The target was an HPt domain-containing protein from Oxalobacteraceae, or possibly one domain of it: MTASTDPDFRARLAALNAKFAATVPSTMDKIAQALAACNASIEDGQPGAEPLHQLHELLHGVAGSAGTFGYATLGQEARRIEQQVRAVMKQGSGWAPVPAQVERLLAWAARDPGAIEFDTSN

The starting design was a minibinder of 81 residues: MTHKEYLQAVAEIVLAAAERMGGLSREDRDFLIAIRDDEGDDEFSFDTVRRLARVVRSHVRYYEANPDAPEQAAAARNISI

Modelled complex:
């Protein structure tokens, strides 16, 4: 089939969104691994710099892409946690609430990521 | 696919649809072209992604409001005229 016989706009976006949705489980696994590495590296309430940086980068990626296609709640949660992690990196404190927030994000994404709709509250 | 490739594919889909049906301002069209044609390896900034999301939502709303786009309506009117 050539590009001139492509389905309409909605069908093309839905197919693209389905491809993105298929990557969500793998991305969440990487976030869980980064969190575990942070927890394993704790000294005086602060994660090691390398696993903390990795966690930040993964959350930044989710925050940047998930909100585009109706995963707005997932993206908003990832952005909120990303901001806290960035503060932890700069200040060397504030890690205590982060594991629970990440665990809630992971649980939410595992329950039904496909039920995420566009968030029009902006 | 990477996050950047995904976002560029979104821009391409919206641009192609708007070429057929309208619904993009010149400013939004130029923005999407810049996204589509970006040759760098760096991820787009969070603010860039947020702007892209707003443009996409606006165009989806436009498309939903105009299911019989001018192209289709014009073809039907030309037959009956």
């Amino acid at each position: 089939m050539t590009a001139s016989t492509d389905p309409d706009f909605r069908a093309r976006l839905a197919a693209l969104n389905a491809k993105f949705a298929a990557t969500v489980p793998s991305t969440m696994d990487k976030i869980a691994q980064a969190l575990a590495a942070c927890n394993a590296s704790i000294e005086d309430g602060q994660p090691g710099a390398e696993p903390l940086h990795q966690l930040h980068e993964l959350l930044h990626g989710v925050a940047g892409s998930a909100g585009t296609f109706g995963y707005a709640t997932l993206g908003q949660e990832a952005r909120r946690i990303e901001q806290q992690v960035r503060a932890v990196m700069k200040q060397g404190s504030g890690w205590a609430p982060v594991p629970a927030q990440v665990e809630r994000l992971l649980a939410w994404a595992a329950r039904d990521p496909g039920a995420i709709e566009f968030d029009t509250s902006n | 696919m990477t996050h950047k490739e995904y976002l560029q594919a979104v821009a391409e889909i919206v641009l192609a649809a708007a070429e057929r049906m309208g619904g993009l301002s010149r400013e939004d069209r130029d923005f999407l072209i810049a996204i589509r044609d970006d040759e760098g390896d760096d991820e787009f900034s969070f603010d860039t992604v947020r702007r892209l999301a707003r443009v996409v939502r606006s165009h989806v709303r436009y498309y939903e409001a105009n299911p019989d786009a001018p192209e289709q309506a014009a073809a039907a009117r030309n037959i009956s005229i």

The site lay across the target's helices. The binder's first helix covered a hydrophobic stretch formed by target Phe9, Leu13, Leu16, Phe20 and Phe69. Its third helix ran from target Gly64 and Arg79 at one end to Phe9 and Arg10 at the other. Every structure and binding outcome here was predicted by modelling, and none was measured.

The first step was I13N+R50K+R54D+R57E. Binder Ile13 had nestled among target Phe9, Arg12, Leu13 and Leu16. Binder Arg50 had sat near the like charge of target Arg79, while the other two arginines only grazed the target. Predicted affinity decreased, and the starting design remained the running best. No reliable pose emerged, though burying a polar asparagine among hydrophobic side chains was a plausible cost.

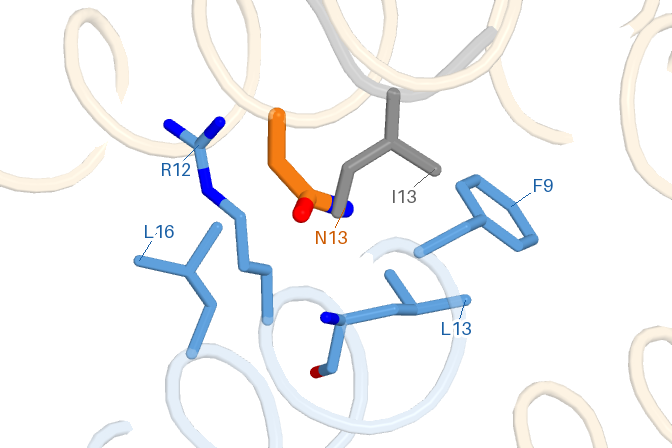
I13N is shown with target Phe9, Arg12, Leu13 and Leu16, with the old side chain gray, the new one orange and target residues blue. Dashes in these pictures mark polar contacts in a single prediction; the description keeps to bonds found in a majority of the models.

Next came V10S+R20L. Binder Val10 had rested against target Leu16 and Phe69, whereas binder Arg20 had no lasting partner on the target. The pair lowered predicted affinity and left the binder's placement uncertain. Serine was the likelier cause, since its small hydroxyl side chain would cover leucine and phenylalanine poorly.

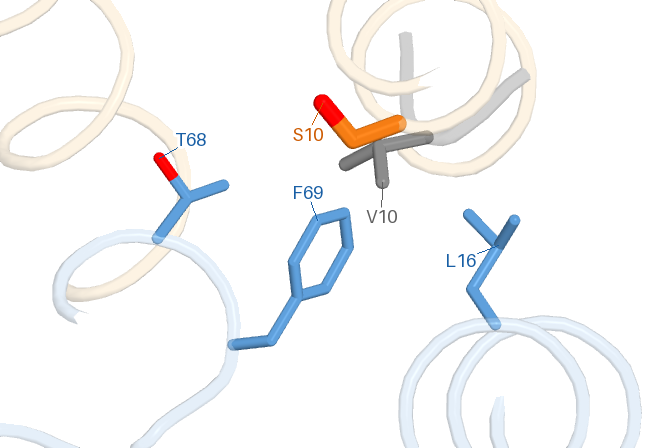
V10S is shown with target Leu16, Thr68 and Phe69.

A9W+F46D replaced binder Ala9, which had touched target Leu16, and binder Phe46, which had lain over target Ala63, Gly64 and Arg79. Predicted affinity fell, and the complex could not be modelled with confidence. Tryptophan may have been too bulky, or aspartate may have given up more nonpolar contact than a charge near target Arg79 could repay.

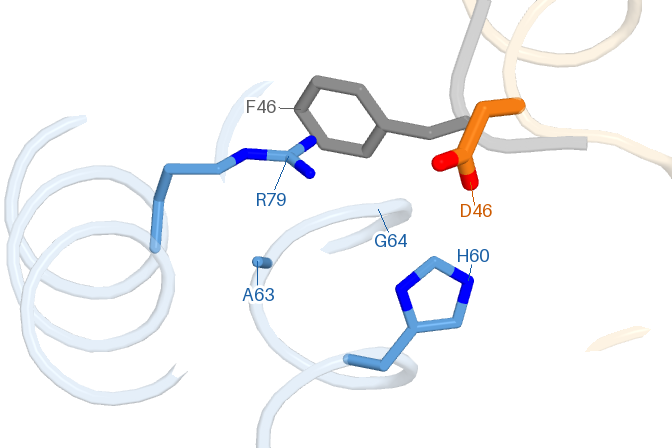
F46D is shown with target His60, Ala63, Gly64 and Arg79.

In A16M+A17K+R57M+R61M, only binder Ala17 had made a firm contact, with target Phe9. Binder Ala16 and Arg57 had brushed the target, and Arg61 had no steady hold on it. The result was a decrease in predicted affinity. Without a dependable pose the cause stayed open, but a long, charged lysine may have fitted badly against the target's ring.

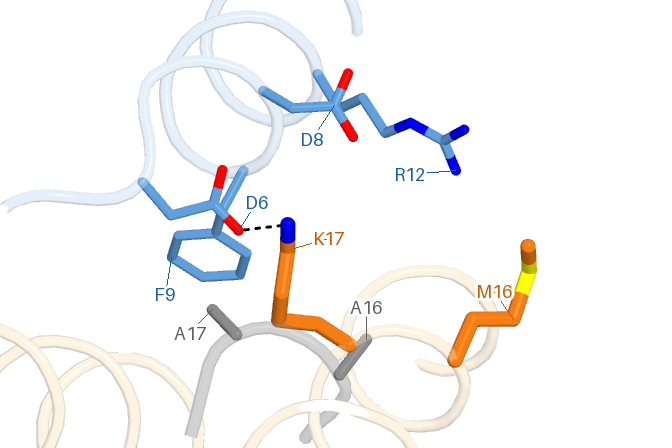
A17K and A16M are shown with target Asp6, Asp8, Phe9 and Arg12.

V49A+Y63H changed both ends of the third helix. Binder Val49 had faced target Gly64, and binder Tyr63 had leaned on target Phe9 and Arg10. Predicted affinity increased greatly, and this became the running best.

The pose shifted. Binder Ala49 still met target Gly64, and binder His63 still met target Phe9. Target Ser65 gained a hydrogen bond from binder His3 and contact with binder Leu7, while binder Tyr6 traded its bond to target Asn17 for contact with Lys19. Because glycine leaves a helix surface flat, the smaller alanine may have allowed a closer approach, although neither replacement was tested alone.

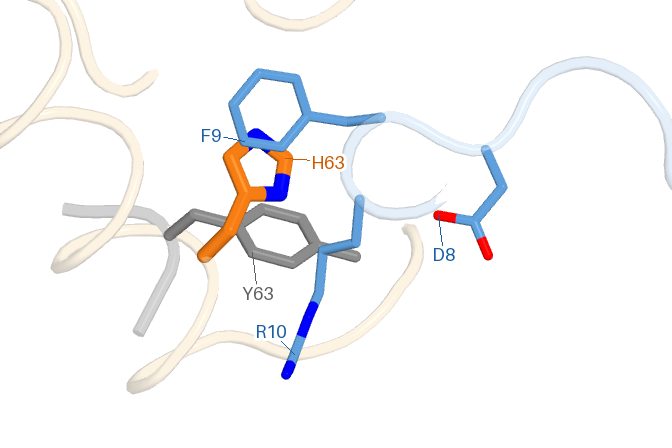
Y63H is shown with target Asp8, Phe9 and Arg10.

On that design came M1L+Y6V+A53I+H63F. Binder Tyr6 had spread across target Leu16, Lys19, Phe20 and Phe69. Binder Met1, Ala53 and His63 had touched target Leu16, Thr68 and Phe9, respectively. Predicted affinity dropped sharply, with no trustworthy pose to inspect. Valine may have been too short to fill the tyrosine's place, and isoleucine may have crowded target Thr68.

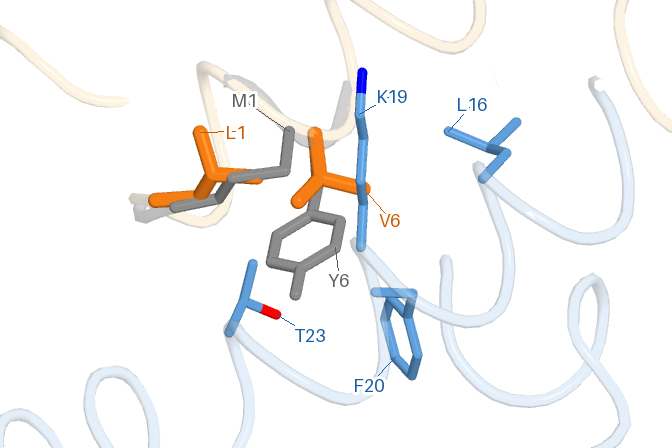
Y6V and M1L are shown with target Leu16, Lys19, Phe20 and Thr23, with the old binder laid onto the new pose.

The following step was a single replacement, R50D. Binder Arg50, originally near target Arg79, had no steady contact in the running best. Reversing its charge increased predicted affinity, and the replacement was carried forward. Asp50 formed a salt bridge with target Arg79, and nearby binder Phe46 gained contact with target His60, Gly64 and Glu82. The opposite charges probably helped seat this end of the helix.

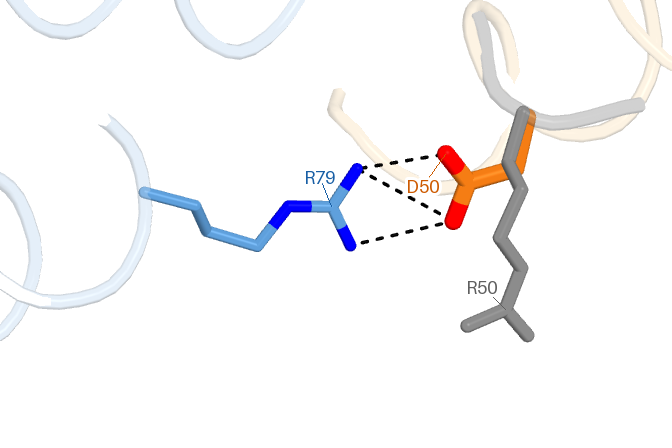
R50D is shown with target Arg79.

F46M+A49V altered the same region. Binder Phe46 had by then covered target His60, Ala63, Gly64, Arg79 and Glu82, with binder Ala49 also against the glycine. A large decrease in predicted affinity followed. Met46 no longer reached target Gly64 or Glu82, and although Val49 still met the glycine, binder Ala53 lost target Thr68. The restored valine may have propped the helices apart, but its effect could not be separated from the methionine's.

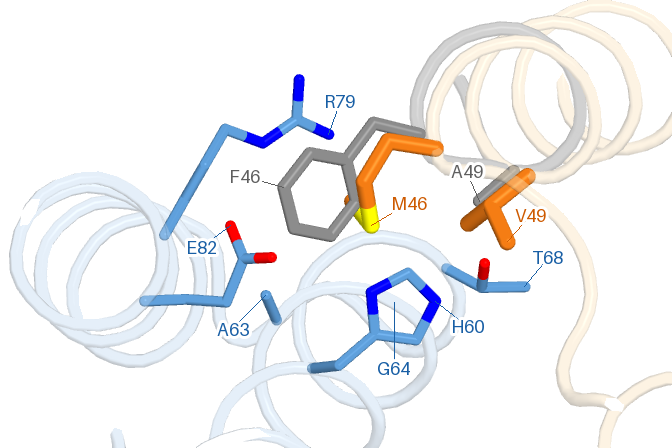
F46M and A49V are shown with target His60, Ala63, Gly64, Thr68, Arg79 and Glu82.

E12D+E64S involved the rim, where binder Glu12 had skimmed target Arg12 and binder Glu64 had skimmed target Arg10. Predicted affinity was essentially unchanged, so the running best stood. Asp12 made a salt bridge with target Arg12 and Ser64 stayed marginal, while a bridge from binder Arg20 to target Asp6 disappeared. One charge pair may simply have offset the other.

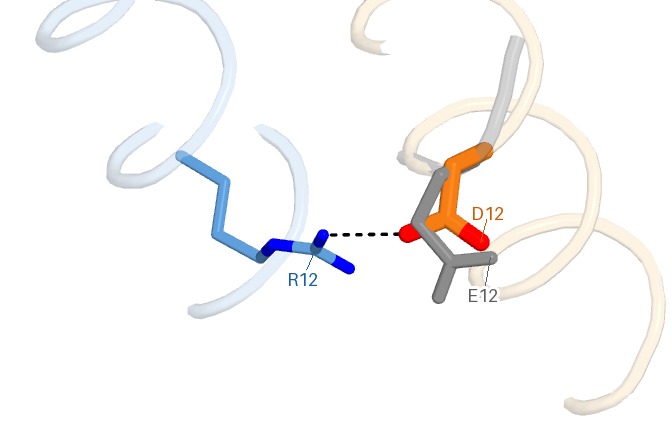
E12D is shown with target Arg12.

Then came H3F+D68L. Binder His3 had lain against target Gly61, Val62 and Ser65, hydrogen bonding to the serine and to the glycine's backbone. Binder Asp68, in a loop, had only grazed target Ala3 and Ser4. Predicted affinity went down. Phe3 reached further, to target Phe20 and Thr27, but lacked those hydrogen bonds, and Leu68 found no partner. Binder Tyr6 also lost its hold on target Lys19 and Thr23. The added nonpolar contact apparently did not make up for the lost polar ones.

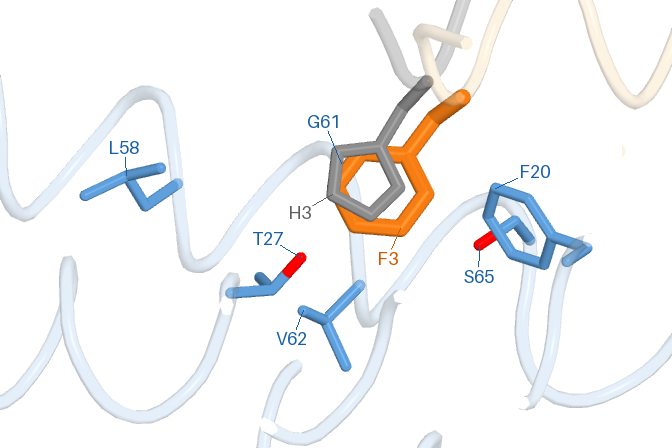
H3F is shown with target Phe20, Thr27, Gly61, Val62 and Ser65.

Before I13M+P67Q, binder Ile13 had sat against target Phe9, Arg12 and Leu16, and binder Pro67 had made no regular contact. This step decreased predicted affinity. Met13 kept those neighbours and added target Leu13, and Gln67 hydrogen bonded to target Arg10. However, binder Val10 lost target Leu16, and binder His63 lost a backbone hydrogen bond with target Arg10. These mixed changes did not clearly explain the result.

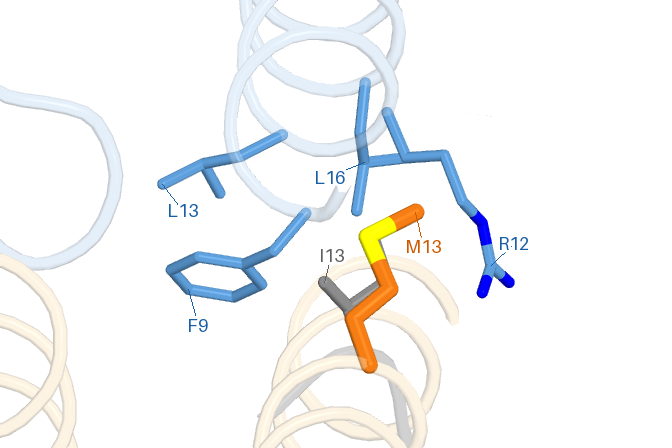
I13M is shown with target Phe9, Arg12, Leu13 and Leu16.

A9L+A17E+D50E+P67V replaced the binder's alanines at target Leu16 and Phe9, its aspartate paired with target Arg79, and its unengaged loop proline. Predicted affinity declined. Leu9 and Glu17 retained the alanines' partners and Val67 stayed unengaged, but Glu50 hardly met target Arg79. Binder Phe46 also lost the contacts that had arrived with Asp50. Glutamate's extra length may have spoiled the geometry there, a loss that a new bridge between binder Glu64 and target Arg10 seemingly did not repay.

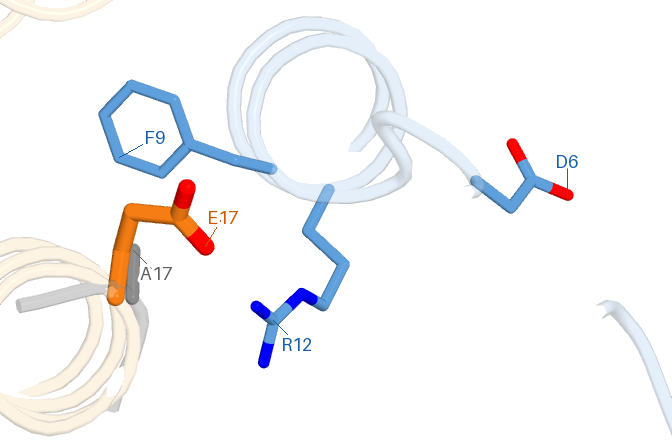
A17E is shown with target Asp6, Phe9 and Arg12.

I13F+F46W enlarged two binder residues: Ile13, beside target Phe9, Arg12 and Leu16, and Phe46, in the patch around target His60 and Arg79. Predicted affinity decreased steeply, and no convincing bound arrangement was found. One or both side chains had probably outgrown the available space.

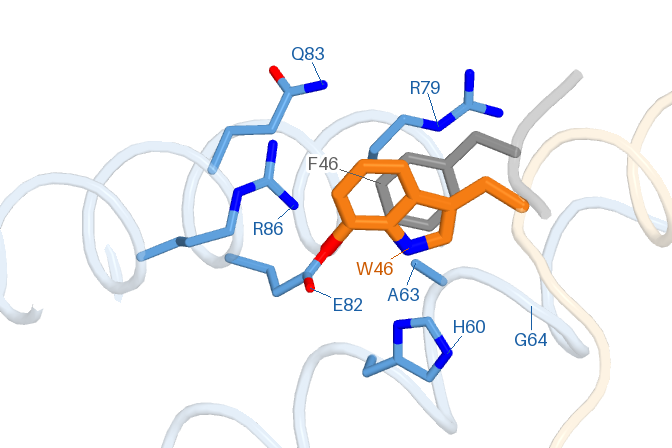
F46W is shown with target His60, Ala63, Gly64, Arg79 and Glu82.

H3R+M21F+F46V+H59R ranged across the interface. Binder His3 had bonded to target Gly61 and Ser65, and binder Phe46 had filled the patch by target His60. Binder Met21 and His59 had touched target Thr5 and Phe9, respectively. The loss in predicted affinity was large. Arg3 retained only target Gly61 and Val46 only target His60, while Phe21 met target Asp6 and Arg59 stayed on target Phe9. Thinner contact at binder positions 3 and 46 likely contributed, as may binder Tyr6's separation from target Lys19 and Thr23.

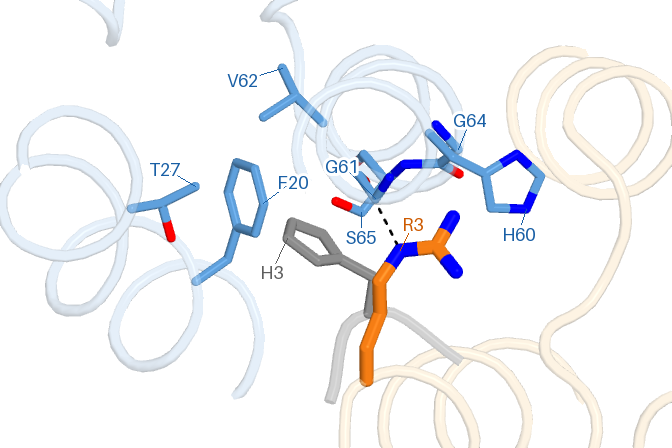
H3R is shown with target Phe20, Thr27, Gly61, Val62 and Ser65.

F46Y added just a hydroxyl to the binder ring lying on target His60, Ala63, Gly64, Arg79 and Glu82. Predicted affinity held about level, and the running best kept phenylalanine. Tyrosine preserved all those contacts and hydrogen bonded to target His60 and Glu82. Such bonds replace bonds to water, which may explain why they brought no clear gain.

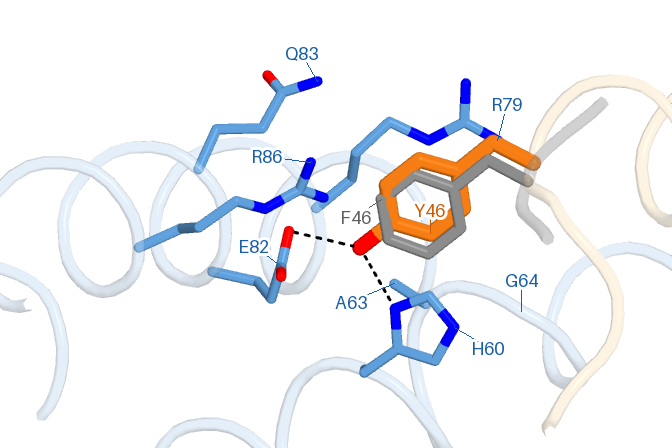
F46Y is shown with target His60, Ala63, Gly64, Arg79 and Glu82.

L7A shortened binder Leu7, which had rested on target Ser65 and Thr68. Predicted affinity decreased. Ala7 made no steady contact, and binder His3, a turn away, slipped from target Val62 and Ser65 toward Gly64, losing its bond to the backbone of target Gly61. Leucine therefore seemed both to supply contact and to help position its neighbour.

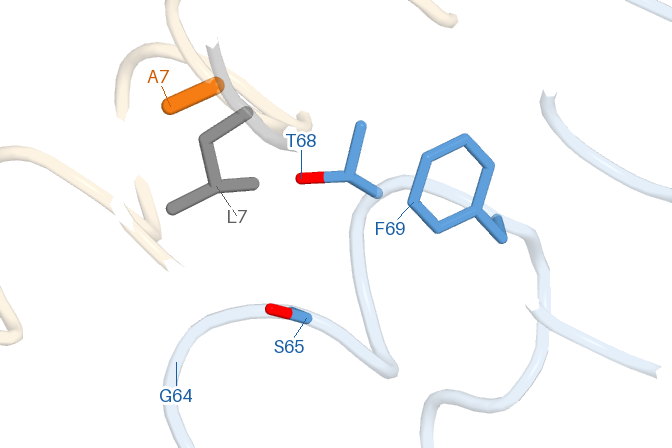
L7A is shown with target Gly64, Ser65, Thr68 and Phe69.

In Y6M+E43L+F46L+H59F, binder Tyr6 had touched target Leu16, Lys19, Phe20, Thr23 and Phe69 and bonded to the lysine's backbone. Binder Glu43 and Phe46 had shared target His60, with the ring extending to Arg79 and Glu82, and binder His59 had met target Phe9. Predicted affinity rose, making this the running best.

Met6 lay against target Lys19, Phe20 and Phe69, and Phe59 against target Phe9. Both leucines touched target His60, with Leu46 also on target Ala63 and Arg79. Binder His3 moved its hydrogen bonding to target Thr23, while binder Leu7 and Val10 gained target Phe69 and Leu13, respectively. A more hydrophobic face may have suited these surfaces, though no single replacement could be credited.

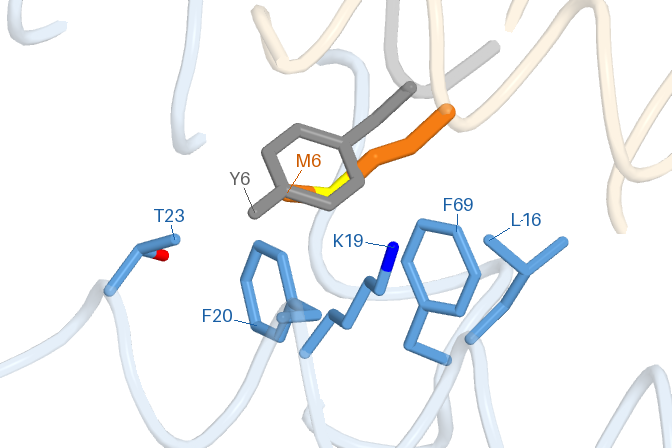
Y6M is shown with target Leu16, Lys19, Phe20, Thr23 and Phe69.

That design was the best overall, carrying Y6M+E43L+F46L+V49A+R50D+H59F+Y63H. Its interface was confidently modelled, and its predicted affinity was far above that of the start. Its sequence was: MTHKEMLQAVAEIVLAAAERMGGLSREDRDFLIAIRDDEGDDLFSLDTADRLARVVRSFVRYHEANPDAPEQAAAARNISI

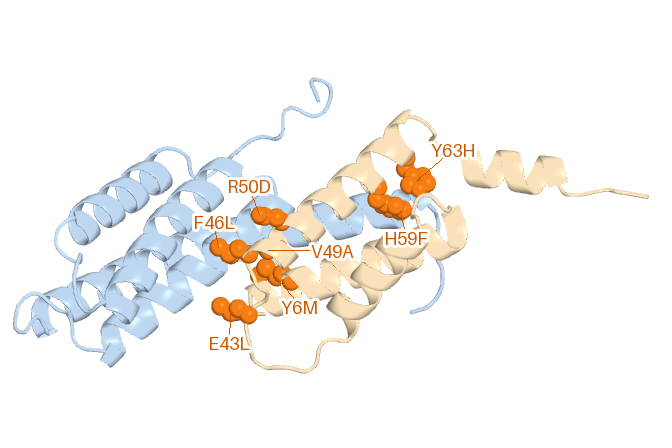
The final complex is shown with the target pale blue, the binder pale orange and the side chains that differ from the start as orange spheres.

Taken together, the predictions favored a hydrophobic first helix, with binder Met6, Leu7, Val10 and Ile13 covering the target from Phe20 and Phe69 to Phe9. Histidine, able to hydrogen bond, was preferred at binder position 3. On the third helix they favored a substantial leucine or phenylalanine at 46, where tyrosine was tolerated, a small alanine at 49 opposite target Gly64, and aspartate at 50 for target Arg79. Binder Leu43 by target His60, and binder Phe59 and His63 by target Phe9 and Arg10, completed the favored face.

The evidence was cleanest for binder Leu7 and Asp50, whose effects were isolated. More tentatively, since those replacements came in groups, the predictions disfavored polar residues at binder positions 10 and 13, charges at 17, extra bulk at 9, 13, 49 and 53, and aspartate, valine or tryptophan at 46. Across the site, modelled affinity seemed to depend more on a close, well-sized fit than on simply adding hydrogen bonds or salt bridges.